Design review of a nanobody against a HipA subdomain protein

This site asked a binder to cover nonpolar side chains lying among charged residues and loop backbone, whose polar groups are costly to bury without a partner. The target was a HipA N-terminal subdomain 1 domain-containing protein from Bacillales, and the binder was a 121-residue nanobody.

Target sequence, possibly one domain of the protein: MRMKPFELWLIWQNVETRQHYHVGRLLLEDGIYTFSYATNGYRRKLAEAMDNGYRPHLAFPDTNKTYTSRNLFGPFARRLPDSRRPDYPSVLRELGLSSDCTEIDILRATGGILATDSYEFVSPILVKN

Starting nanobody: EVQLVESGGGLVQPGGSLRLSCAASGRTSGIRNMGWFRQAPGKGRELVASIFTSINFPYYPDSVEGRFTISRDNAKRMVYLQMNSLRAEDTAVYYCAAVGPGGGGSEQLYWGQGTQVTVSS

In silico complex, binder last:
């Protein structure tokens, strides 16, 4: 059974308190990516995050705007393994992905984690069933 | 490939408490999400709690918020549901669920066999 079209939640962690916040939502539908901050989402959303030290991502400074793009936004695309590396097919196999997977599949599988910040993407599939 | 086994169901009086456990076995390394659903007779399954394996971010619908608590054991793919202040409307079969890779970029949903919870005086 295939799941619904792709949606990912962007989670930020305050590294001092270790509390997680749902700060954003990334959606891919009909070839169009949208990103928006979680102003009306489930608890521990954008407002609570900002009260606890979160500042909006520099690439998305307007917290009330829905951003759109035909391509995965650069700040998120930079979180993926480089597709030009010689071992890229092995990287995909280790993630359980086929060679025809999309960037959002990879982002979902890896969480988009970087050592330099505390962002992570998670799939809300159980919530959105 | 992933097996889920629930335990801890039973009969309890209104206002009482019960703790459910779910053990995941098999190819658990790819599980990203686990949760609890329930199904009362003649109704569809509904989510009552979920948690991600990588972060501590639990989700609850309004019907159980403040009464139910989901938690996980980081050493194993185990999930618990603490149910407090139980009501008759919580009577249902409770199912553990897990989400992992399904191949080709798809996610796969795995289900346990279910455990009966009955809230009755």
């Amino acid at each position: 059974m295939r799941m619904k079209p792709f949606e990912l939640w962007l989670i930020w962690q305050n590294v001092e308190t270790r509390q997680h916040y749902h700060v954003g939502r990334l959606l891919l539908e009909d070839g169009i990516y949208t990103f928006s901050y979680a102003t009306n989402g489930y608890r521990r959303k954008l407002a609570e995050a900002m009260d606890n030290g979160y500042r909006p991502h520099l690439a998305f400074p307007d917290t009330n705007k829905t951003y759109t793009s035909r391509n995965l936004f650069g700040p998120f695309a930079r979180r993926l393994p480089d597709s030009r590396r010689p071992d890229y097919p092995s990287v995909l196999r280790e993630l359980g992905l086929s060679s025809d997977c999309t960037e959002i599949d990879i982002l979902r599988a890896t969480g988009g984690i970087l050592a330099t910040d505390s962002y992570e993407f998670v799939s809300p599939i159980l919530v959105k069933n | 490939e992933v097996q889920l086994v629930e335990s801890g169901g039973g009969l309890v009086q209104p206002g009482g408490s019960l703790r459910l456990s779910c053990a995941a076995s098999g190819r658990t390394s790819g599980i990203r999400n686990m949760g609890w659903f329930r199904q009362a007779p003649g109704k569809g399954r509904e989510l009552v709690a979920s948690i991600f394996t990588s972060i501590n971010f639990p989700y609850y619908p309004d019907s159980v918020e403040g009464r139910f608590t989901i938690s996980r054991d980081n050493a194993k793919r185990m999930v618990y549901l603490q149910m407090n202040s139980l009501r008759a409307e919580d009577t249902a079969v409770y199912y553990c669920a897990a989400v992992g890779p399904g191949g080709g970029g798809s996610e796969q949903l795995y289900w346990g066999q279910g455990t009966q919870v009955t809230v009755s005086s």

All structures and binding outcomes here were computed, not measured. Each variant was made from the running best, initially the starting nanobody, and compared with it. Mutations always refer to the binder, and residues are numbered sequentially along each chain rather than by an antibody scheme.

The first variant combined S50I, F52V and F57Y in CDR2. S50 had touched target L126, F52 had covered target V122, S123 and P124, and F57 had lain against target H20, Y21, H22 and Y42. The prediction was a large impairment, and the variant was dropped. No reliable complex emerged, and the damage could not be traced to one mutation.

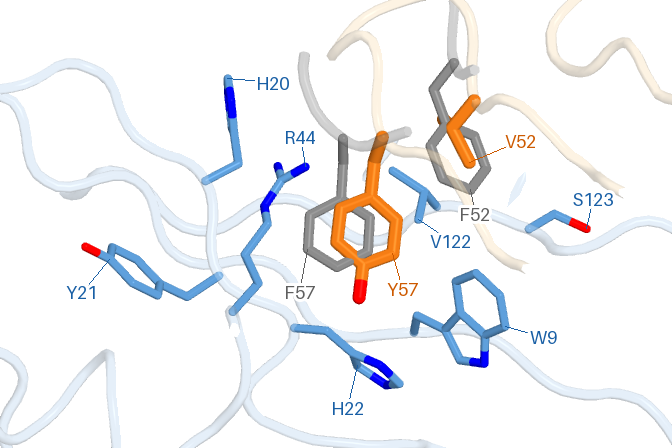
F57Y and F52V with target H20, Y21, H22, V122 and S123, showing old side chains in gray, new ones in orange and target residues in blue. Only one of the repeated predictions is pictured each time, with dashes for its possible hydrogen bonds; some don't hold up in repeat predictions, and the text doesn't count them.

G35Q changed a CDR1 glycine that grazed target L126, and Y59W a CDR2 tyrosine resting on target Y42 and V127. The complex was predicted to be less stable, and neither was kept. Q35 hydrogen-bonded to the target's L126 backbone and W59 met target I125, but the binder shifted, and its N33 lost a hydrogen bond to the target's S123 backbone. The added bulk may have displaced it.

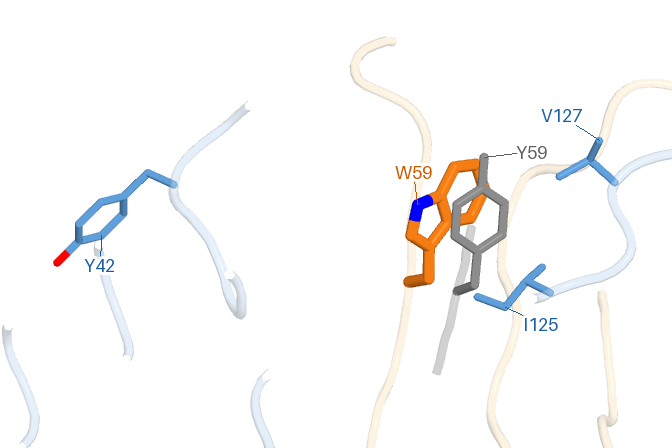
Y59W with target Y42, I125 and V127.

Y59R replaced the same tyrosine, alongside G103E at a CDR3 position without steady contact. This variant was predicted to bind worse and was set aside. R59 retained target V127 but lost Y42, while E103 found no lasting partner. Tyrosine's ring may fit this surface better than a flexible, charged chain.

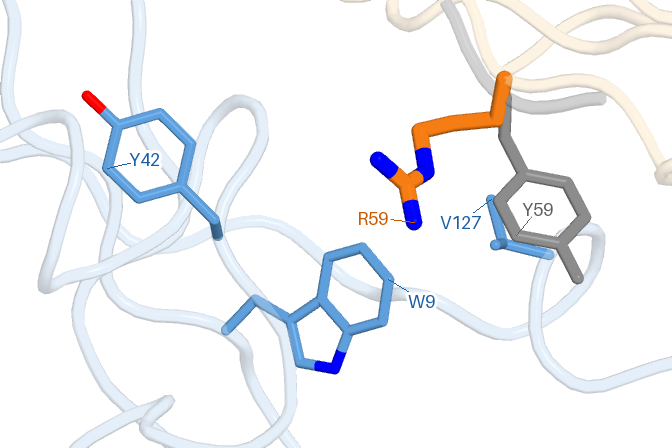
Y59R with target W9, Y42 and V127.

R32K altered a CDR1 contact with target A109, and G105A a CDR3 glycine whose backbone hydrogen-bonded to target R108. Predicted recognition deteriorated, so the running best stood. A105 kept that bond and K32 bonded to the target's A109 backbone, but binder I55 lost target V122, and binder F57 and Y59 lost target Y42. The cost may have come indirectly, through looser CDR2 packing.

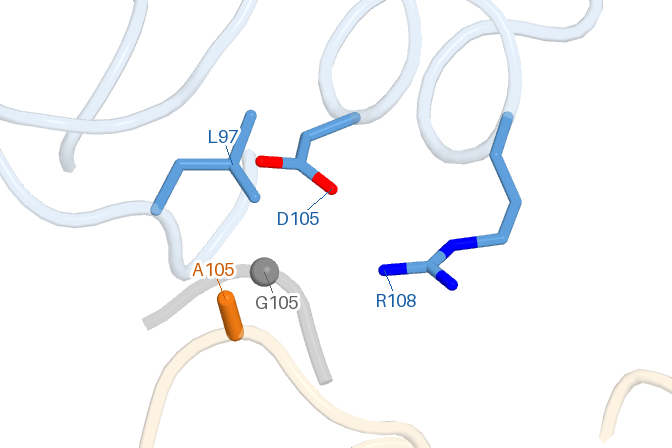
G105A with target L97, D105 and R108.

I55M and F57T changed the CDR2 isoleucine lying against target I11, H20 and V122 and the ring beside target H20 to H22. Modelled engagement fell far below the running best, with no dependable placement of the binder. Threonine probably could not cover what the ring had, though methionine may also have contributed.

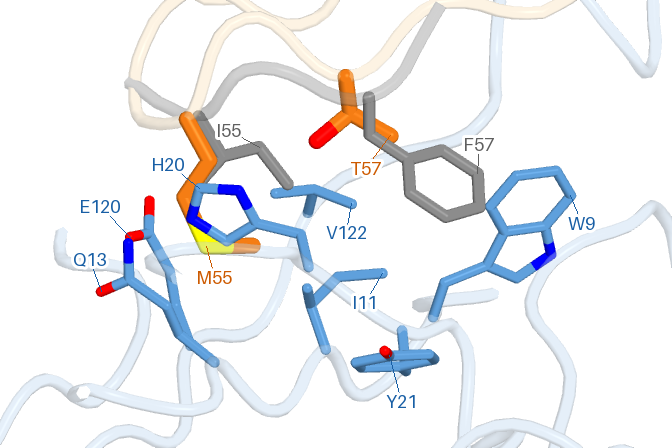
F57T and I55M, laid onto the earlier design's pose, with target I11, H20, Y21 and V122.

F57N replaced that ring again, paired with M34I at a CDR1 residue that only brushed target L126. A severe impairment was predicted, and both were discarded. The binding geometry was unresolved. Losing the broad aromatic contact seemed the likelier cause, although position 34 usually faces the nanobody core and could affect loop support.

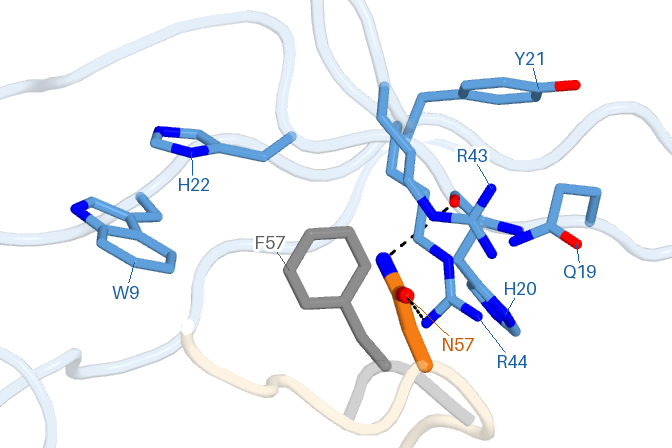
F57N with target W9, H20, Y21, H22 and R44.

N33V replaced the CDR1 asparagine that bonded to the target's S123 backbone and touched its L126, while I55P changed the contact with target I11, H20 and V122. The complex was expected to be much less stable, and the pair was rejected. There was no trustworthy structure to inspect, but valine cannot make a side-chain hydrogen bond, and proline may have distorted CDR2.

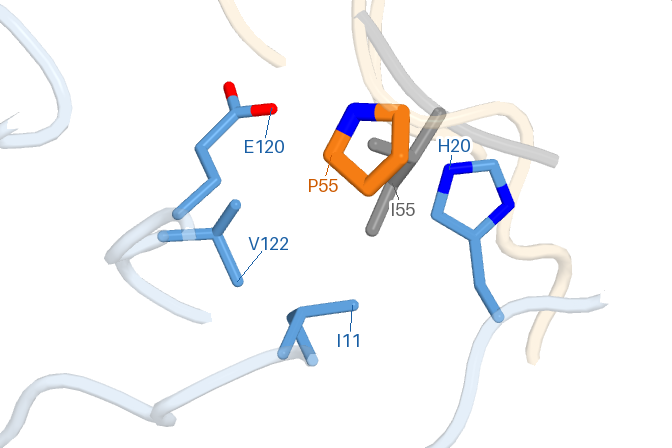
I55P with target I11, H20, E120 and V122.

R32L, I55S and P58R came together. R32 had touched target A109, I55 had occupied the patch around target I11, and P58 in CDR2 had skimmed target Y42 and R43. Predicted binding was far worse, leaving the running best unchanged. Without a credible complex, the contacts offered no explanation.

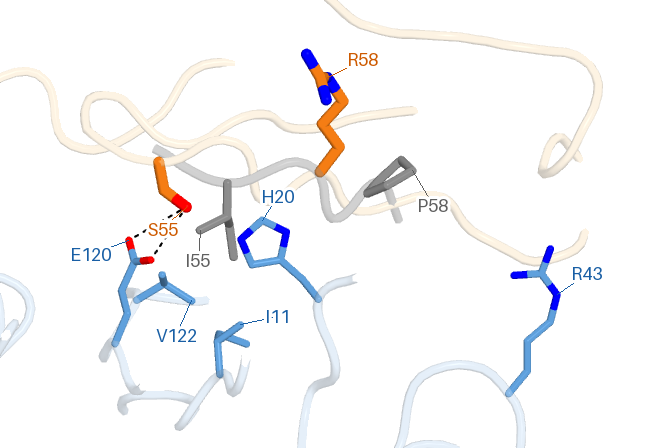
I55S and P58R with target I11, H20, R43 and V122.

G35Y, F52Q and G104H spanned all three loops. The glycines had made only glancing contact with target L126 and S98, respectively, whereas F52 had covered target V122 to P124. Recognition was predicted to deteriorate sharply, and none was retained. The binder found no convincing position, perhaps because it lost the ring at 52 or gained bulk where glycines had been.

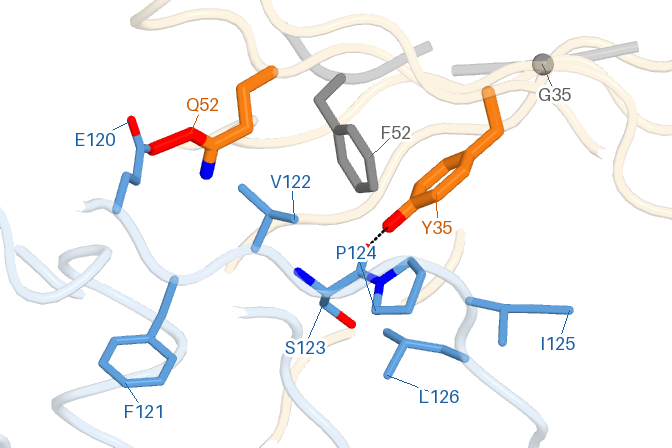
F52Q and G35Y with target V122, S123, P124 and L126.

I55V shortened the side chain against target I11, H20 and V122, and P101L replaced a CDR3 proline with no regular partner. Predicted engagement improved, and this became the running best. V55 kept target I11 and H20 and exchanged V122 for E120. L101 reached target A109, whose backbone also gained a hydrogen bond from binder R32, and binder Y59 picked up target W9. Better coverage around A109 plausibly helped, but neither mutation was tested alone.

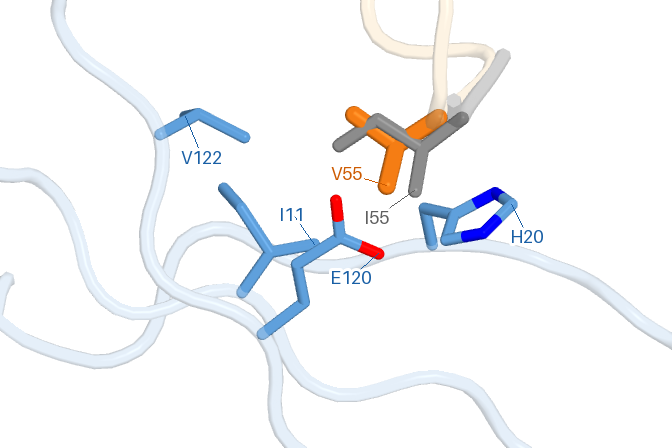
I55V with target I11, H20, E120 and V122.

S50T and F52W enlarged the serine touching target L126 and the ring that now lay against target W9 and V122 to P124. The prediction was a probable wash, and neither was carried forward. T50 held its contact. W52 gave up target P124 but bonded to the target's S123 backbone as binder N33 lost its bond there, so gains and losses may have cancelled.

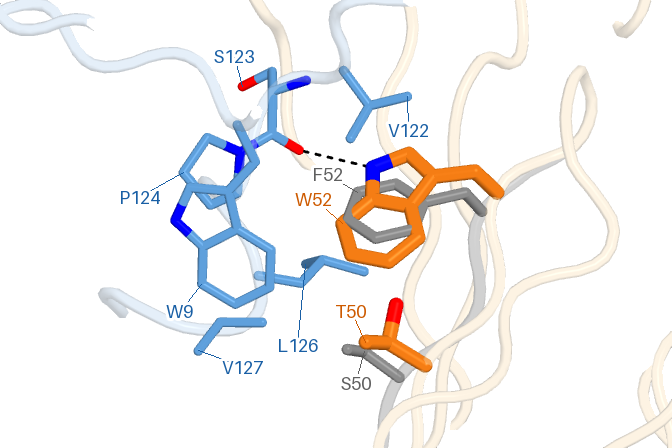
F52W and S50T with target W9, V122, S123, P124 and L126.

L101K, E107A and L109E redistributed charge in CDR3. L101 had touched target A109, and L109 had grazed target L126. E107 had formed a salt bridge with target R108, a hydrogen bond to S123 and a contact with I125. The computed complex was much less stable, and the variant was dropped. Its geometry was uncertain, but removing the salt bridge while replacing leucines with charges offered a plausible cause.

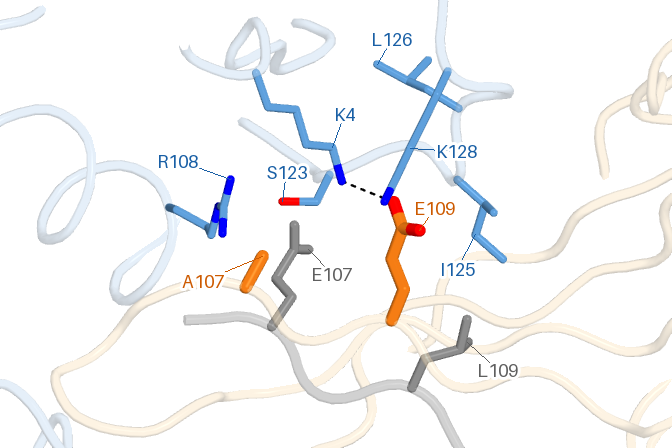
E107A and L109E with target R108, S123, I125, L126 and K128.

N33H and G105D changed the residues that hydrogen-bonded to target S123 and R108, respectively. The variant was predicted to bind about the same and was not adopted. H33 touched target P124 and L126 but lacked the S123 bond. Binder D105 kept the backbone bond to R108 and added a bond to target S98, yet sat near target D100 and D105. Repulsion from those acids may have offset the gain.

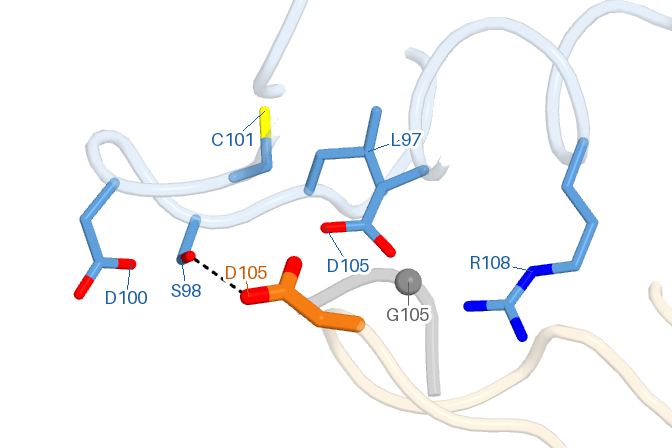
Binder G105D with target S98, D100, C101, D105 and R108.

N33F was combined with F52L and F57I. N33 had bonded to target S123, F52 had covered target W9 and V122 to P124, and F57 had touched target W9, H20 to H22, Y42 and R44. Modelled engagement was greatly reduced, and none was kept. No reliable complex emerged, possibly because branched chains could not replace the flat rings.

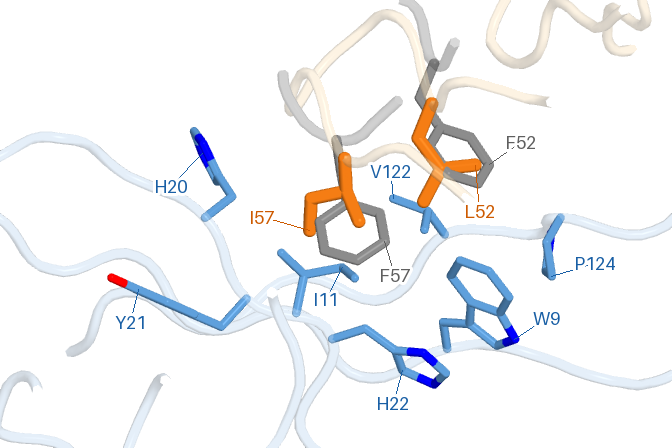
F57I and F52L with target W9, H20, Y21, H22, V122 and P124.

N33E, V55N and G103P followed. N33 had engaged target S123 and L126, V55 had rested on target I11, H20 and E120, and G103 had brushed target G96. Predicted recognition improved, and all three entered the running best. E33 lay along target P124 to L126 and hydrogen-bonded to the backbone of I125 and L126. N55 lost target I11 but bonded to E120, while P103 remained peripheral. Binder F57 also came against target I11 and binder A97 against target L126, while binder N56 lost a backbone hydrogen bond to target H20. A carboxylate suits exposed backbone NH groups, so E33 may have helped, though its share was not isolated.

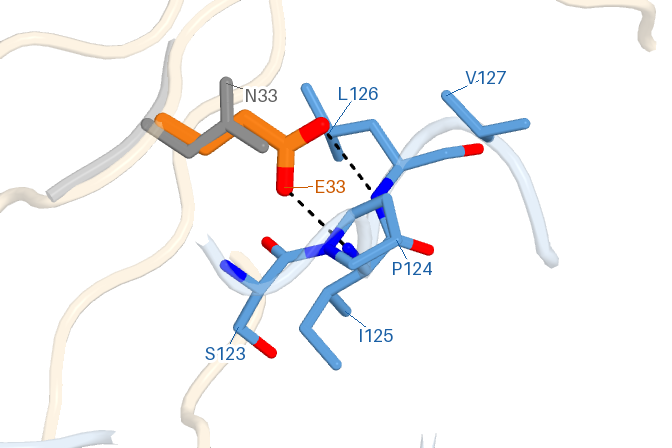
N33E with target S123, P124, I125, L126 and V127.

F52L, V99F and E107S changed the ring over target W9 and V122 to P124, the CDR3 valine against target I125 and L126, and the glutamate paired with target R108. The prediction was a large impairment, so the running best stood. The binder could not be placed with confidence. Lost ring contact, crowding at 99 and the missing salt bridge were all possible causes.

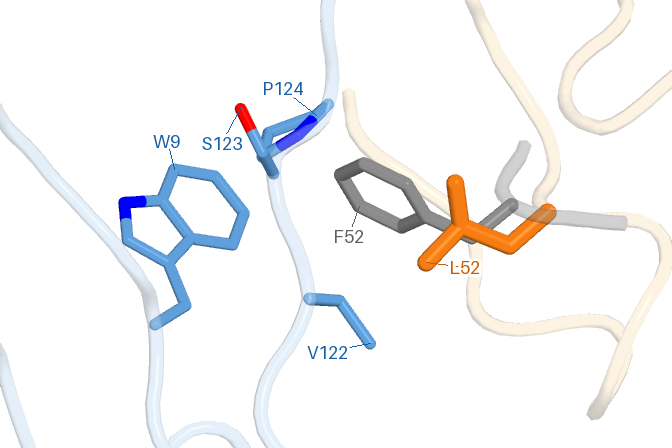
F52L with target W9, V122, S123 and P124.

N56D changed a CDR2 residue then without steady contact, and V99A trimmed the valine against target I125 and L126. The complex was predicted to be more stable, and both were kept. A99 retained both partners and D56 found none, while binder S50 left target L126 and binder E107 packed less closely against target R108. These contacts did not explain the gain.

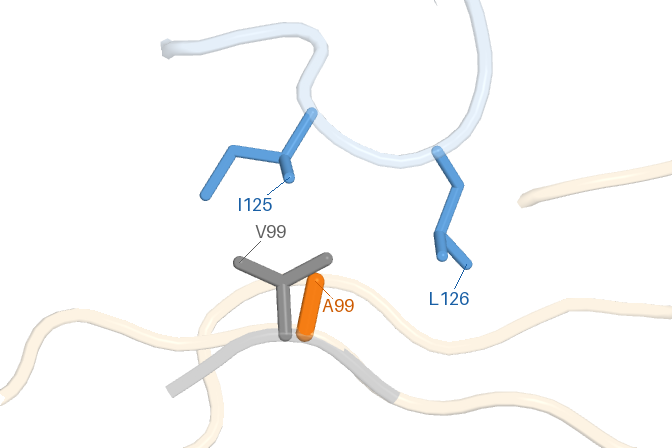
V99A with target I125 and L126.

That variant was the overall best, predicted to bind far better than the start, with a confidently modelled interface. It carried N33E, I55N, N56D, V99A, P101L and G103P.

Final nanobody: EVQLVESGGGLVQPGGSLRLSCAASGRTSGIREMGWFRQAPGKGRELVASIFTSNDFPYYPDSVEGRFTISRDNAKRMVYLQMNSLRAEDTAVYYCAAAGLGPGGSEQLYWGQGTQVTVSS

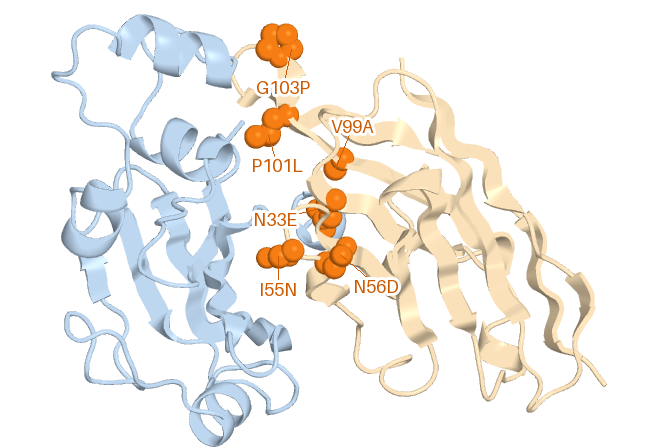
The whole final complex, with the target pale blue, the binder pale orange and side chains that differ from the start as orange spheres.

The predictions favored a binder that met the target's P124 to V127 stretch with both polar and nonpolar groups. Binder E33 hydrogen-bonded to its backbone, while binder F37, L47, A97 and a small residue at 99 surrounded target L126. They also favored aromatics in CDR2: phenylalanine or tryptophan at 52 against target W9 and V122, phenylalanine at 57 along target H20 to H22, and tyrosine at 59 beside target V127. Around these, binder S54 and N55 bonded to target E120, binder E65 paired with target R43, and binder E107 paired with target R108 and K128.

The predictions disfavored variants that removed the ring at 52, replaced F57, Y59 or E107, or added bulk at 35 or 99. An acid at binder 105, near the target's aspartates, brought no evident benefit. Because every variant combined mutations, these preferences for individual positions remained inferences.